# An antibody Fv against a Paenibacillus carrier domain

We began with an antibody Fv seated against a mostly helical face of its target, a carrier domain-containing protein from Paenibacillus. All structures and binding effects here were computed, not measured.

The target: MNREEIERKVTAIVAQLLGTPDVERSVRLLGPQGVLDSVTVVRLIVWLEQEFQTTFDEEDLLIESLSSVDHIVRFIEERVSLPHGADSGRNN

The starting design: VH: EVKLVESGGGLVKPGGSLKLSCTASGIILSDYEISWVRQIPEKRLEWVASILTIDVTYYPDSVKGRFTISRDNVRNILYLQMSSLRSEDTALYYCARLGSEDYWGQGTLVTVSS VL: DIVMTQAAFSNPVTLGTSASISCRSTKSLQLGEGYAALYWYLQKPGQSPQLLIYQFSNRFSGVPDRFSSSGSGTDFTLRISRVEAEDVGVYYCAQDLTPLWTFGGGTKLEIK

Co-folded model of the target and the binder:
């Protein structure tokens, strides 16, 4: 899965959860000034895990990796580029 | 008033193709996740496709690779392109806005039979 | 895939008394305390499905307060107090924990 496809899917998921088609890539999603409430953050995590076949641990959730669409895309790109068997075009 | 009207159902042979349409008024389809849900008469509901606001699509394994959901944002029409149809695809097909909203059409019947 | 399981029939109830409809999922639907990715729909004879409860406990607009939801995790119950004749139909639970919706098999409400 290339970066452009990751960006498109992450943007679609966040847009769905915010209820608007217009999502700024740098808007803060988490924290007191973030646009997502705690229930919606849980939904975001579950949808990202399902979409990209990965899991987020507690330390992942405590860092800036999920603070915006741009950060999420970067974080996922790094995780998806690691070897996971036959799930990408990299290893077979 | 929100109104969803499905069309394009009919009789088709196994292996055939059919394109369903859902015409919407009172709601802008591009602003929401919209879905197709099917029901074998007097039996369970089965979700078969969703399209998100930026044309990211989801399908269950039972139809993945055979069904394609799409929409025409200018005409405000949702589509379901079905191919490689099987007898188990026989059902009443609903266009629906699921979740915290409650919009359903009346359904269009697809019959897959020799 | 998250499987949603319901019994095909409720225990028969007398009009004016309470009914309960159970739903189990193969995976926890919990989103937080008091929140879950669980939905209840009613399909009356000859009609399209209609939403009763969304995200576990929120009654959809126009749904009477005699409909309520309880449970958590993988086990959920729709309770109907003071059952009326117009409540006859099939009740479906559904989940959207992931973007891949699944519905239960439906439970037909039976009245004595």
């Amino acid at each position: 899965m290339n970066r452009e496809e990751i960006e498109r899917k992450v943007t679609a998921i966040v847009a769905q959860l915010l209820g608007t088609p217009d999502v700024e890539r740098s808007v803060r999603l988490l924290g007191p000034q973030g646009v997502l409430d705690s229930v919606t953050v849980v939904r975001l995590i579950v949808w990202l895990e399902q979409e990209f076949q990965t899991t987020f641990d507690e330390e992942d959730l405590l860092i800036e990796s999920l603070s915006s669409v741009d950060h999420i895309v970067r974080f996922i790109e790094e995780r998806v580029s690691l070897p996971h068997g036959a799930d990408s075009g990299r290893n077979n | 008033e929100v109104k969803l009207v499905e069309s394009g159902g009919g009789l088709v042979k196994p292996g055939g193709s059919l394109k369903l349409s859902c015409t919407a008024s009172g709601i802008i389809l591009s602003d929401y996740e919209i879905s197709w849900v099917r029901q074998i008469p007097e039996k369970r509901l089965e979700w078969v496709a969703s399209i998100l606001t930026i044309d990211v699509t989801y399908y269950p394994d039972s139809v993945k690779g055979r069904f394609t959901i799409s929409r025409d944002n200018v005409r405000n029409i949702l589509y379901l392109q079905m191919s490689s149809l099987r007898s188990e695809d026989t059902a009443l097909y609903y266009c629906a806005r699921l979740g915290s909203e409650d919009y359903w059409g009346q359904g269009t019947l697809v019959t897959v039979s020799s | 895939d998250i499987v949603m399981t319901q019994a095909a029939f409720s225990n028969p109830v007398t009009l004016g008394t309470s009914a309960s409809i159970s739903c189990r999922s193969t995976k926890s639907l919990q989103l937080g305390e008091g929140y879950a990715a669980l939905y209840w729909y009613l399909q009356k004879p000859g009609q399209s499905p209609q939403l009763l409860i969304y995200q576990f406990s929120n009654r959809f607009s126009g749904v009477p307060d005699r409909f309520s939801s309880s449970g958590s995790g993988t086990d959920f119950t729709l309770r109907i107090s003071r059952v009326e004749a117009e409540d006859v139909g099939v009740y479906y639970c559904a989940q959207d924990l992931t973007p891949l919706w699944t519905f239960g098999g439906g439970t037909k409400l039976e009245i004595k």

I will mark binder residues HC or LC, for heavy and light chain, each numbered sequentially; unmarked residues are the target's. The second HC loop lay along the helix from R8 to Q16 and reached P21 and E51. The first and third LC loops covered V39 to Q50, with LC D96 forming a salt bridge to R43. Each candidate was built on the best design so far, the incumbent, and its replacements were kept only if it took over.

1. The first candidate paired HC E33A with LC Y35G, and the computed verdict was inconsequential. The glutamate's hydrogen bond to Q16 and most of the tyrosine's contact with V39 disappeared. Either neither mattered much, or new contacts with R8 and P21 compensated.

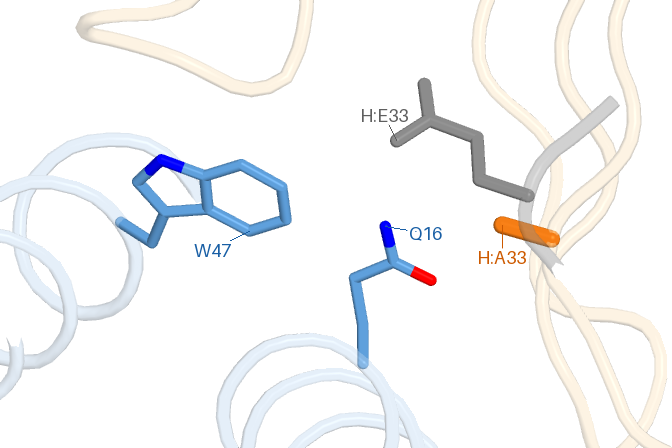
HC E33A is shown near Q16 and W47, with the old side chain gray, the new one orange and target residues blue. Only one of the repeated predictions is pictured each time, with dashes for its possible hydrogen bonds; the description keeps to bonds found in a majority of the models.

2. Following LC Q55D, predicted affinity stayed about level with the incumbent's. In the second LC loop, a glutamine that had only grazed R43 became an aspartate salt-bridged to it. The cost of stripping water from the charges may have cancelled the gain.

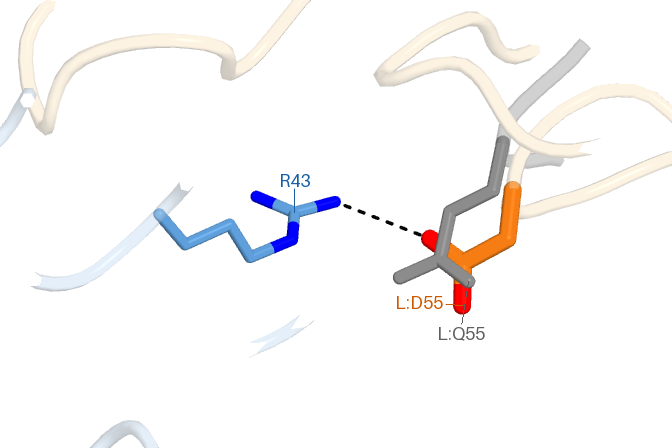
LC Q55D is shown beside R43.

3. After LC L31M, modelled binding was worse than the incumbent's. The leucine, in the first LC loop, had rested against V39, V42 and R43. This candidate could not be placed reliably, so I can only suggest that flexible methionine fitted that patch less well.

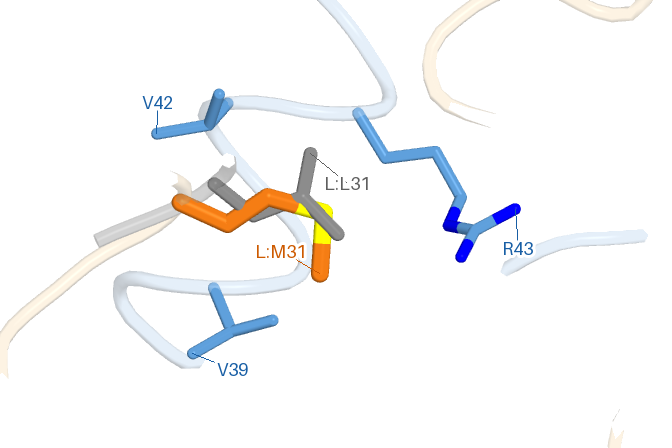
LC L31M is shown with V39, V42 and R43.

4. The candidate with HC Y58F and LC P99D underperformed the incumbent in predicted binding. It removed the hydroxyl that had bonded to E51 and put a charge where proline had leaned on W47 and Q50. Either could have hurt, but no dependable pose emerged.

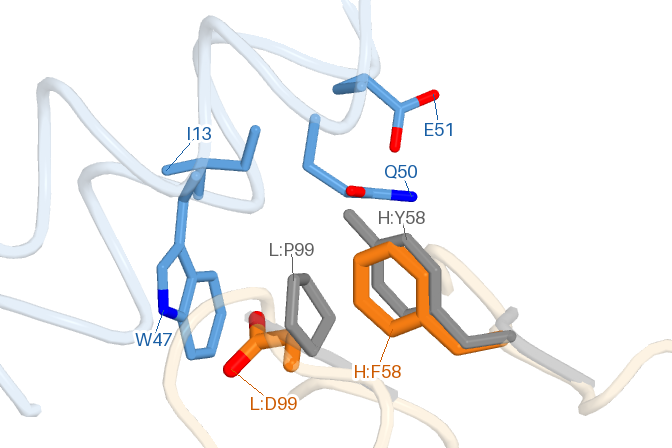
LC P99D and HC Y58F are laid onto the earlier design's pose, near I13, W47, Q50 and E51.

5. Together, HC V56Q, LC Y35L, LC D96Q and LC P99V probably left the Fv binding less tightly, by the prediction. The old residues had touched both helices and supplied the charge facing R43. With the new arrangement uncertain, no single replacement could be blamed.

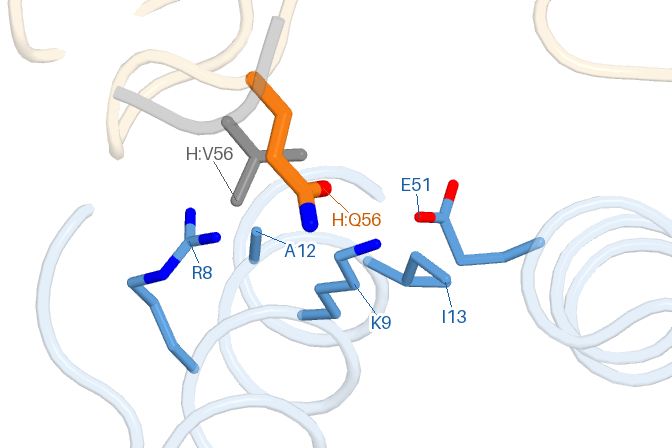
HC V56Q is shown with R8, K9, A12, I13 and E51.

6. For LC Y35N with LC Y39K, the computed verdict was beneficial, and this candidate became the incumbent. Both sat in the first LC loop. Asparagine still touched V39, while lysine made no lasting target contact where tyrosine had brushed R43. The contacts did not explain the gain.

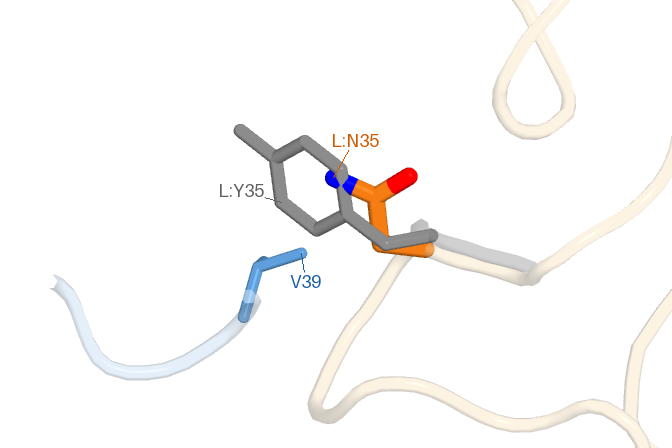
LC Y35N is shown beside V39.

7. Following HC I54Y, predicted affinity increased greatly over the incumbent's, and the replacement was kept. Isoleucine, in the second HC loop, had touched T11 and A12. Tyrosine held those contacts, lay against R8, bonded to it through its own backbone, and hydrogen-bonded to the backbone of P21. Its neighbours joined in, HC T53 meeting P21 and the HC D55 backbone bonding to R8. A broad ring with a polar tip apparently suited the span between helix and loop.

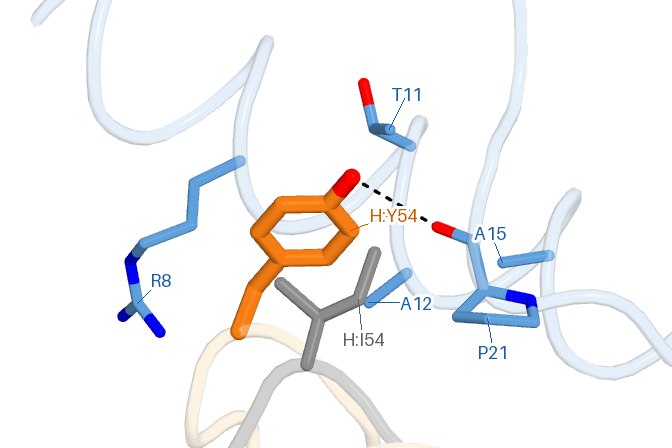
HC I54Y is shown with R8, T11, A12, A15 and P21.

8. After HC V56I and LC D96N, modelled binding was far worse than the incumbent's. Isoleucine touched R8, K9 and A12 as valine had. Asparagine kept a backbone hydrogen bond to R43 but, being neutral, lost the salt bridge. That loss was the likelier cause, though it was never tested alone.

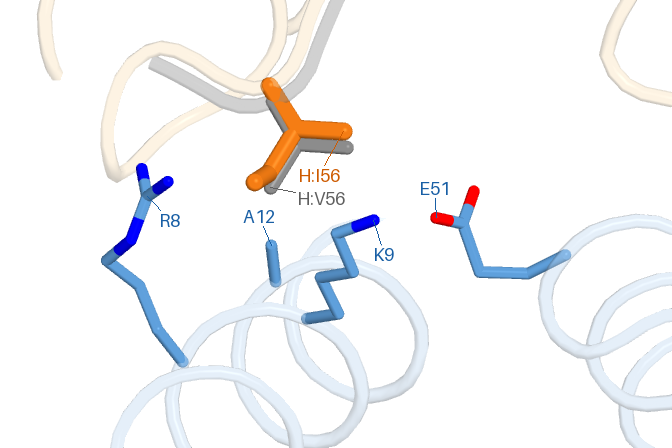
HC V56I is shown with R8, K9, A12 and E51.

9. The candidate carrying HC Y32N, HC E33M, LC N35D and LC L97F outperformed the incumbent in predicted binding and succeeded it. Methionine lay against Q16 without glutamate's hydrogen bond, aspartate stayed on V39, and HC N32 remained clear of the target. Phenylalanine kept leucine's contact with V46 and its backbone bond to W47. Better nonpolar packing was plausible, but the credit belonged to the group.

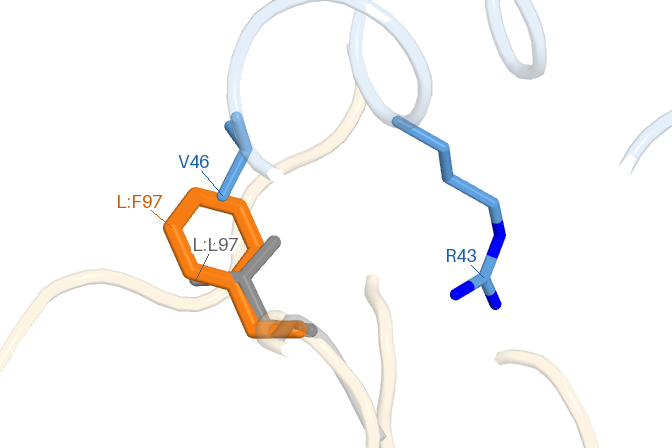
LC L97F is shown with R43 and V46.

10. Combining HC D31K, HC Y54G, LC A37S and LC F97L was expected to leave the Fv binding less tightly. Glycine retained the backbone bond to R8 but gave up all the ring's contacts, while the other replaced positions kept their partners. Bonds from HC D55 to R8 and LC Q55 to R43 also went. The missing ring was the natural suspect.

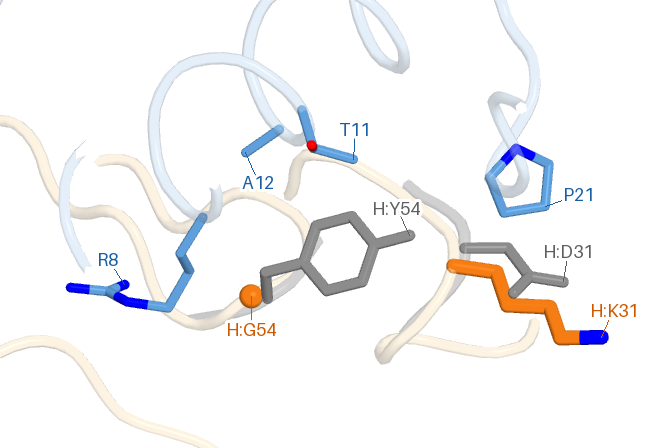
HC Y54G and HC D31K are shown with R8, T11, A12 and P21.

11. For LC L31S, the computed verdict was detrimental. Serine hydrogen-bonded to S38 and the nearby backbone, but of leucine's packing partners it kept only V42. LC D35 also came close to the target's like-charged D37, and the HC hold on R8 and P21 loosened. The new polar bonds seemingly could not repay those costs.

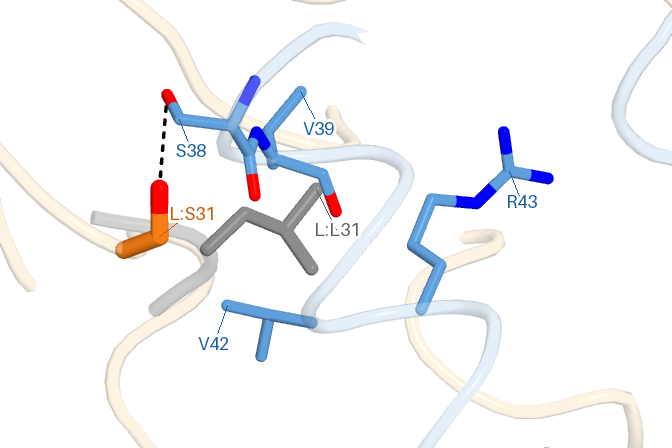
LC L31S is shown with S38, V39, V42 and R43.

12. Following HC D31L and LC F97P, predicted affinity fell far below the incumbent's. Leucine touched P21 as aspartate had. Proline, however, scarcely reached V46, and the backbone bond to W47 vanished. Having no amide hydrogen and little backbone freedom, it may have disturbed the third LC loop.

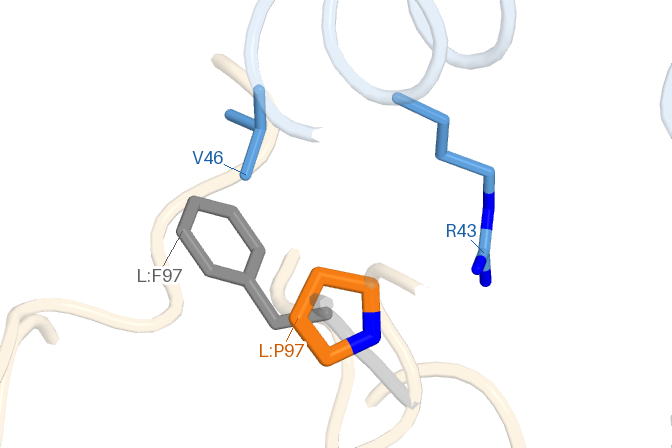
LC F97P is shown with R43 and V46.

13. After LC F97T and LC T98V, modelled binding was on par with the incumbent's. The new threonine lost the W47 bond and most contact with V46, but valine next door settled onto both residues, and HC L52 and HC Y58 gained contact with W47. Covering that patch from other positions may have made up the difference.

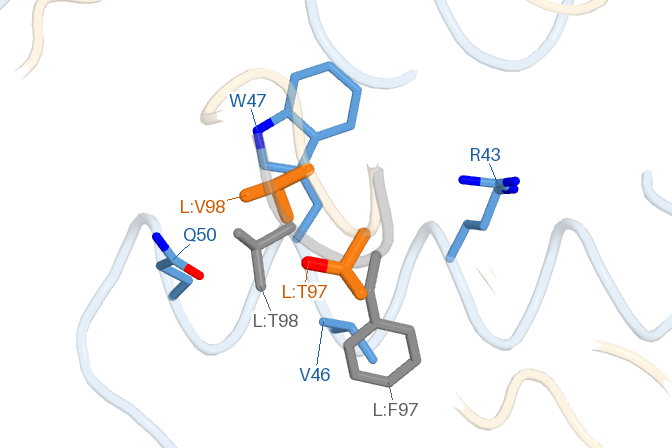
LC T98V and LC F97T are shown with R43, V46, W47 and Q50.

14. The LC Q55F candidate underperformed the incumbent in predicted binding. By now the glutamine was hydrogen-bonded to R43, whereas phenylalanine merely lay against it. Since aspartate had been tolerated earlier, the arginine seemed to prefer a polar partner here.

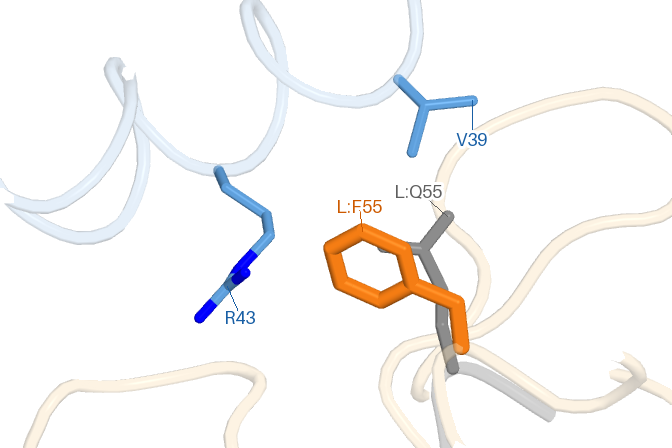
LC Q55F is shown with V39 and R43.

15. HC Y54V with LC L31N was expected to leave the Fv binding far less tightly. Valine made no lasting contact where tyrosine had spanned R8 and P21, and asparagine kept only V42 of leucine's partners. The pose shifted, perhaps because both chains had lost a foothold at once.

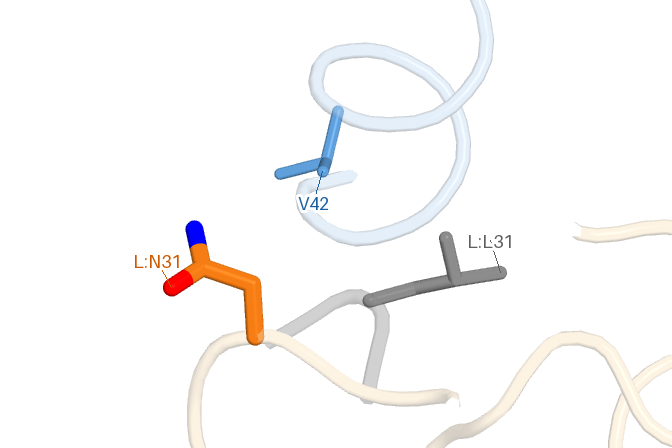
LC L31N is shown beside V42, with the old binder laid onto the new pose.

16. For LC L31Q, the computed verdict was detrimental. Glutamine still touched V39, V42 and R43, but hydrogen bonds from HC Y54 to P21 and LC Q55 to R43 were lost. A polar amide was presumably a poorer match for the valines than leucine.

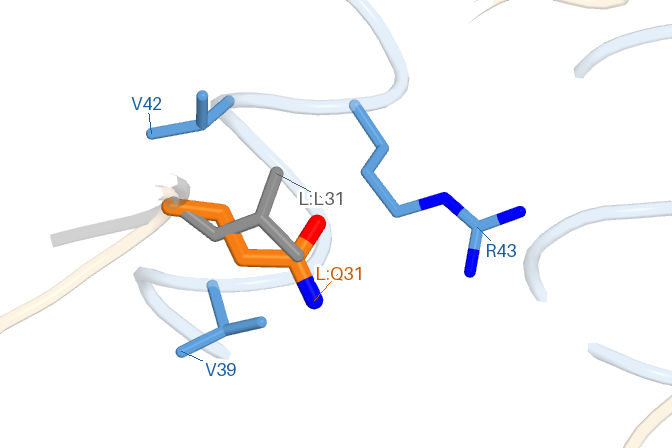
LC L31Q is shown with V39, V42 and R43.

The best design was therefore candidate 9, predicted to bind far better than the start, with a confidently modelled interface. It carried HC Y32N, HC E33M, HC I54Y, LC Y35D, LC Y39K and LC L97F.

Its sequence: VH: EVKLVESGGGLVKPGGSLKLSCTASGIILSDNMISWVRQIPEKRLEWVASILTYDVTYYPDSVKGRFTISRDNVRNILYLQMSSLRSEDTALYYCARLGSEDYWGQGTLVTVSS VL: DIVMTQAAFSNPVTLGTSASISCRSTKSLQLGEGDAALKWYLQKPGQSPQLLIYQFSNRFSGVPDRFSSSGSGTDFTLRISRVEAEDVGVYYCAQDFTPLWTFGGGTKLEIK

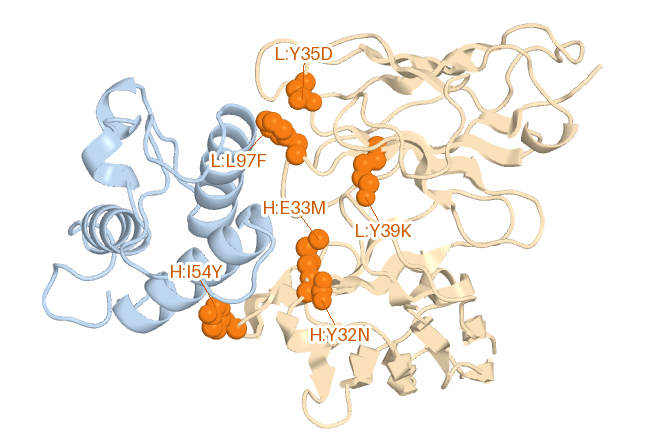
The whole final complex is shown with the target pale blue, the binder pale orange and side chains that differ from the start as orange spheres.

So what did this target want? On the HC side, the predictions favored tyrosine at position 54, bridging the R8 helix and P21, the only gain traced to a single replacement. On the LC side, they favored leucine at 31 against V39 and V42, with aspartate at 96 and a polar residue at 55 facing R43. They also appeared to favor nonpolar cover for V46 and W47, from LC 97 or LC 98. HC 33 and LC 35 accepted varied side chains.

The predictions argued against methionine or polar residues at LC 31 and phenylalanine at LC 55. Less directly, since these came in combinations, they argued against shrinking HC 54, neutralizing LC 96 or putting proline at LC 97. An added hydrogen bond or salt bridge was no guarantee of better predicted binding, especially when it cost nonpolar packing.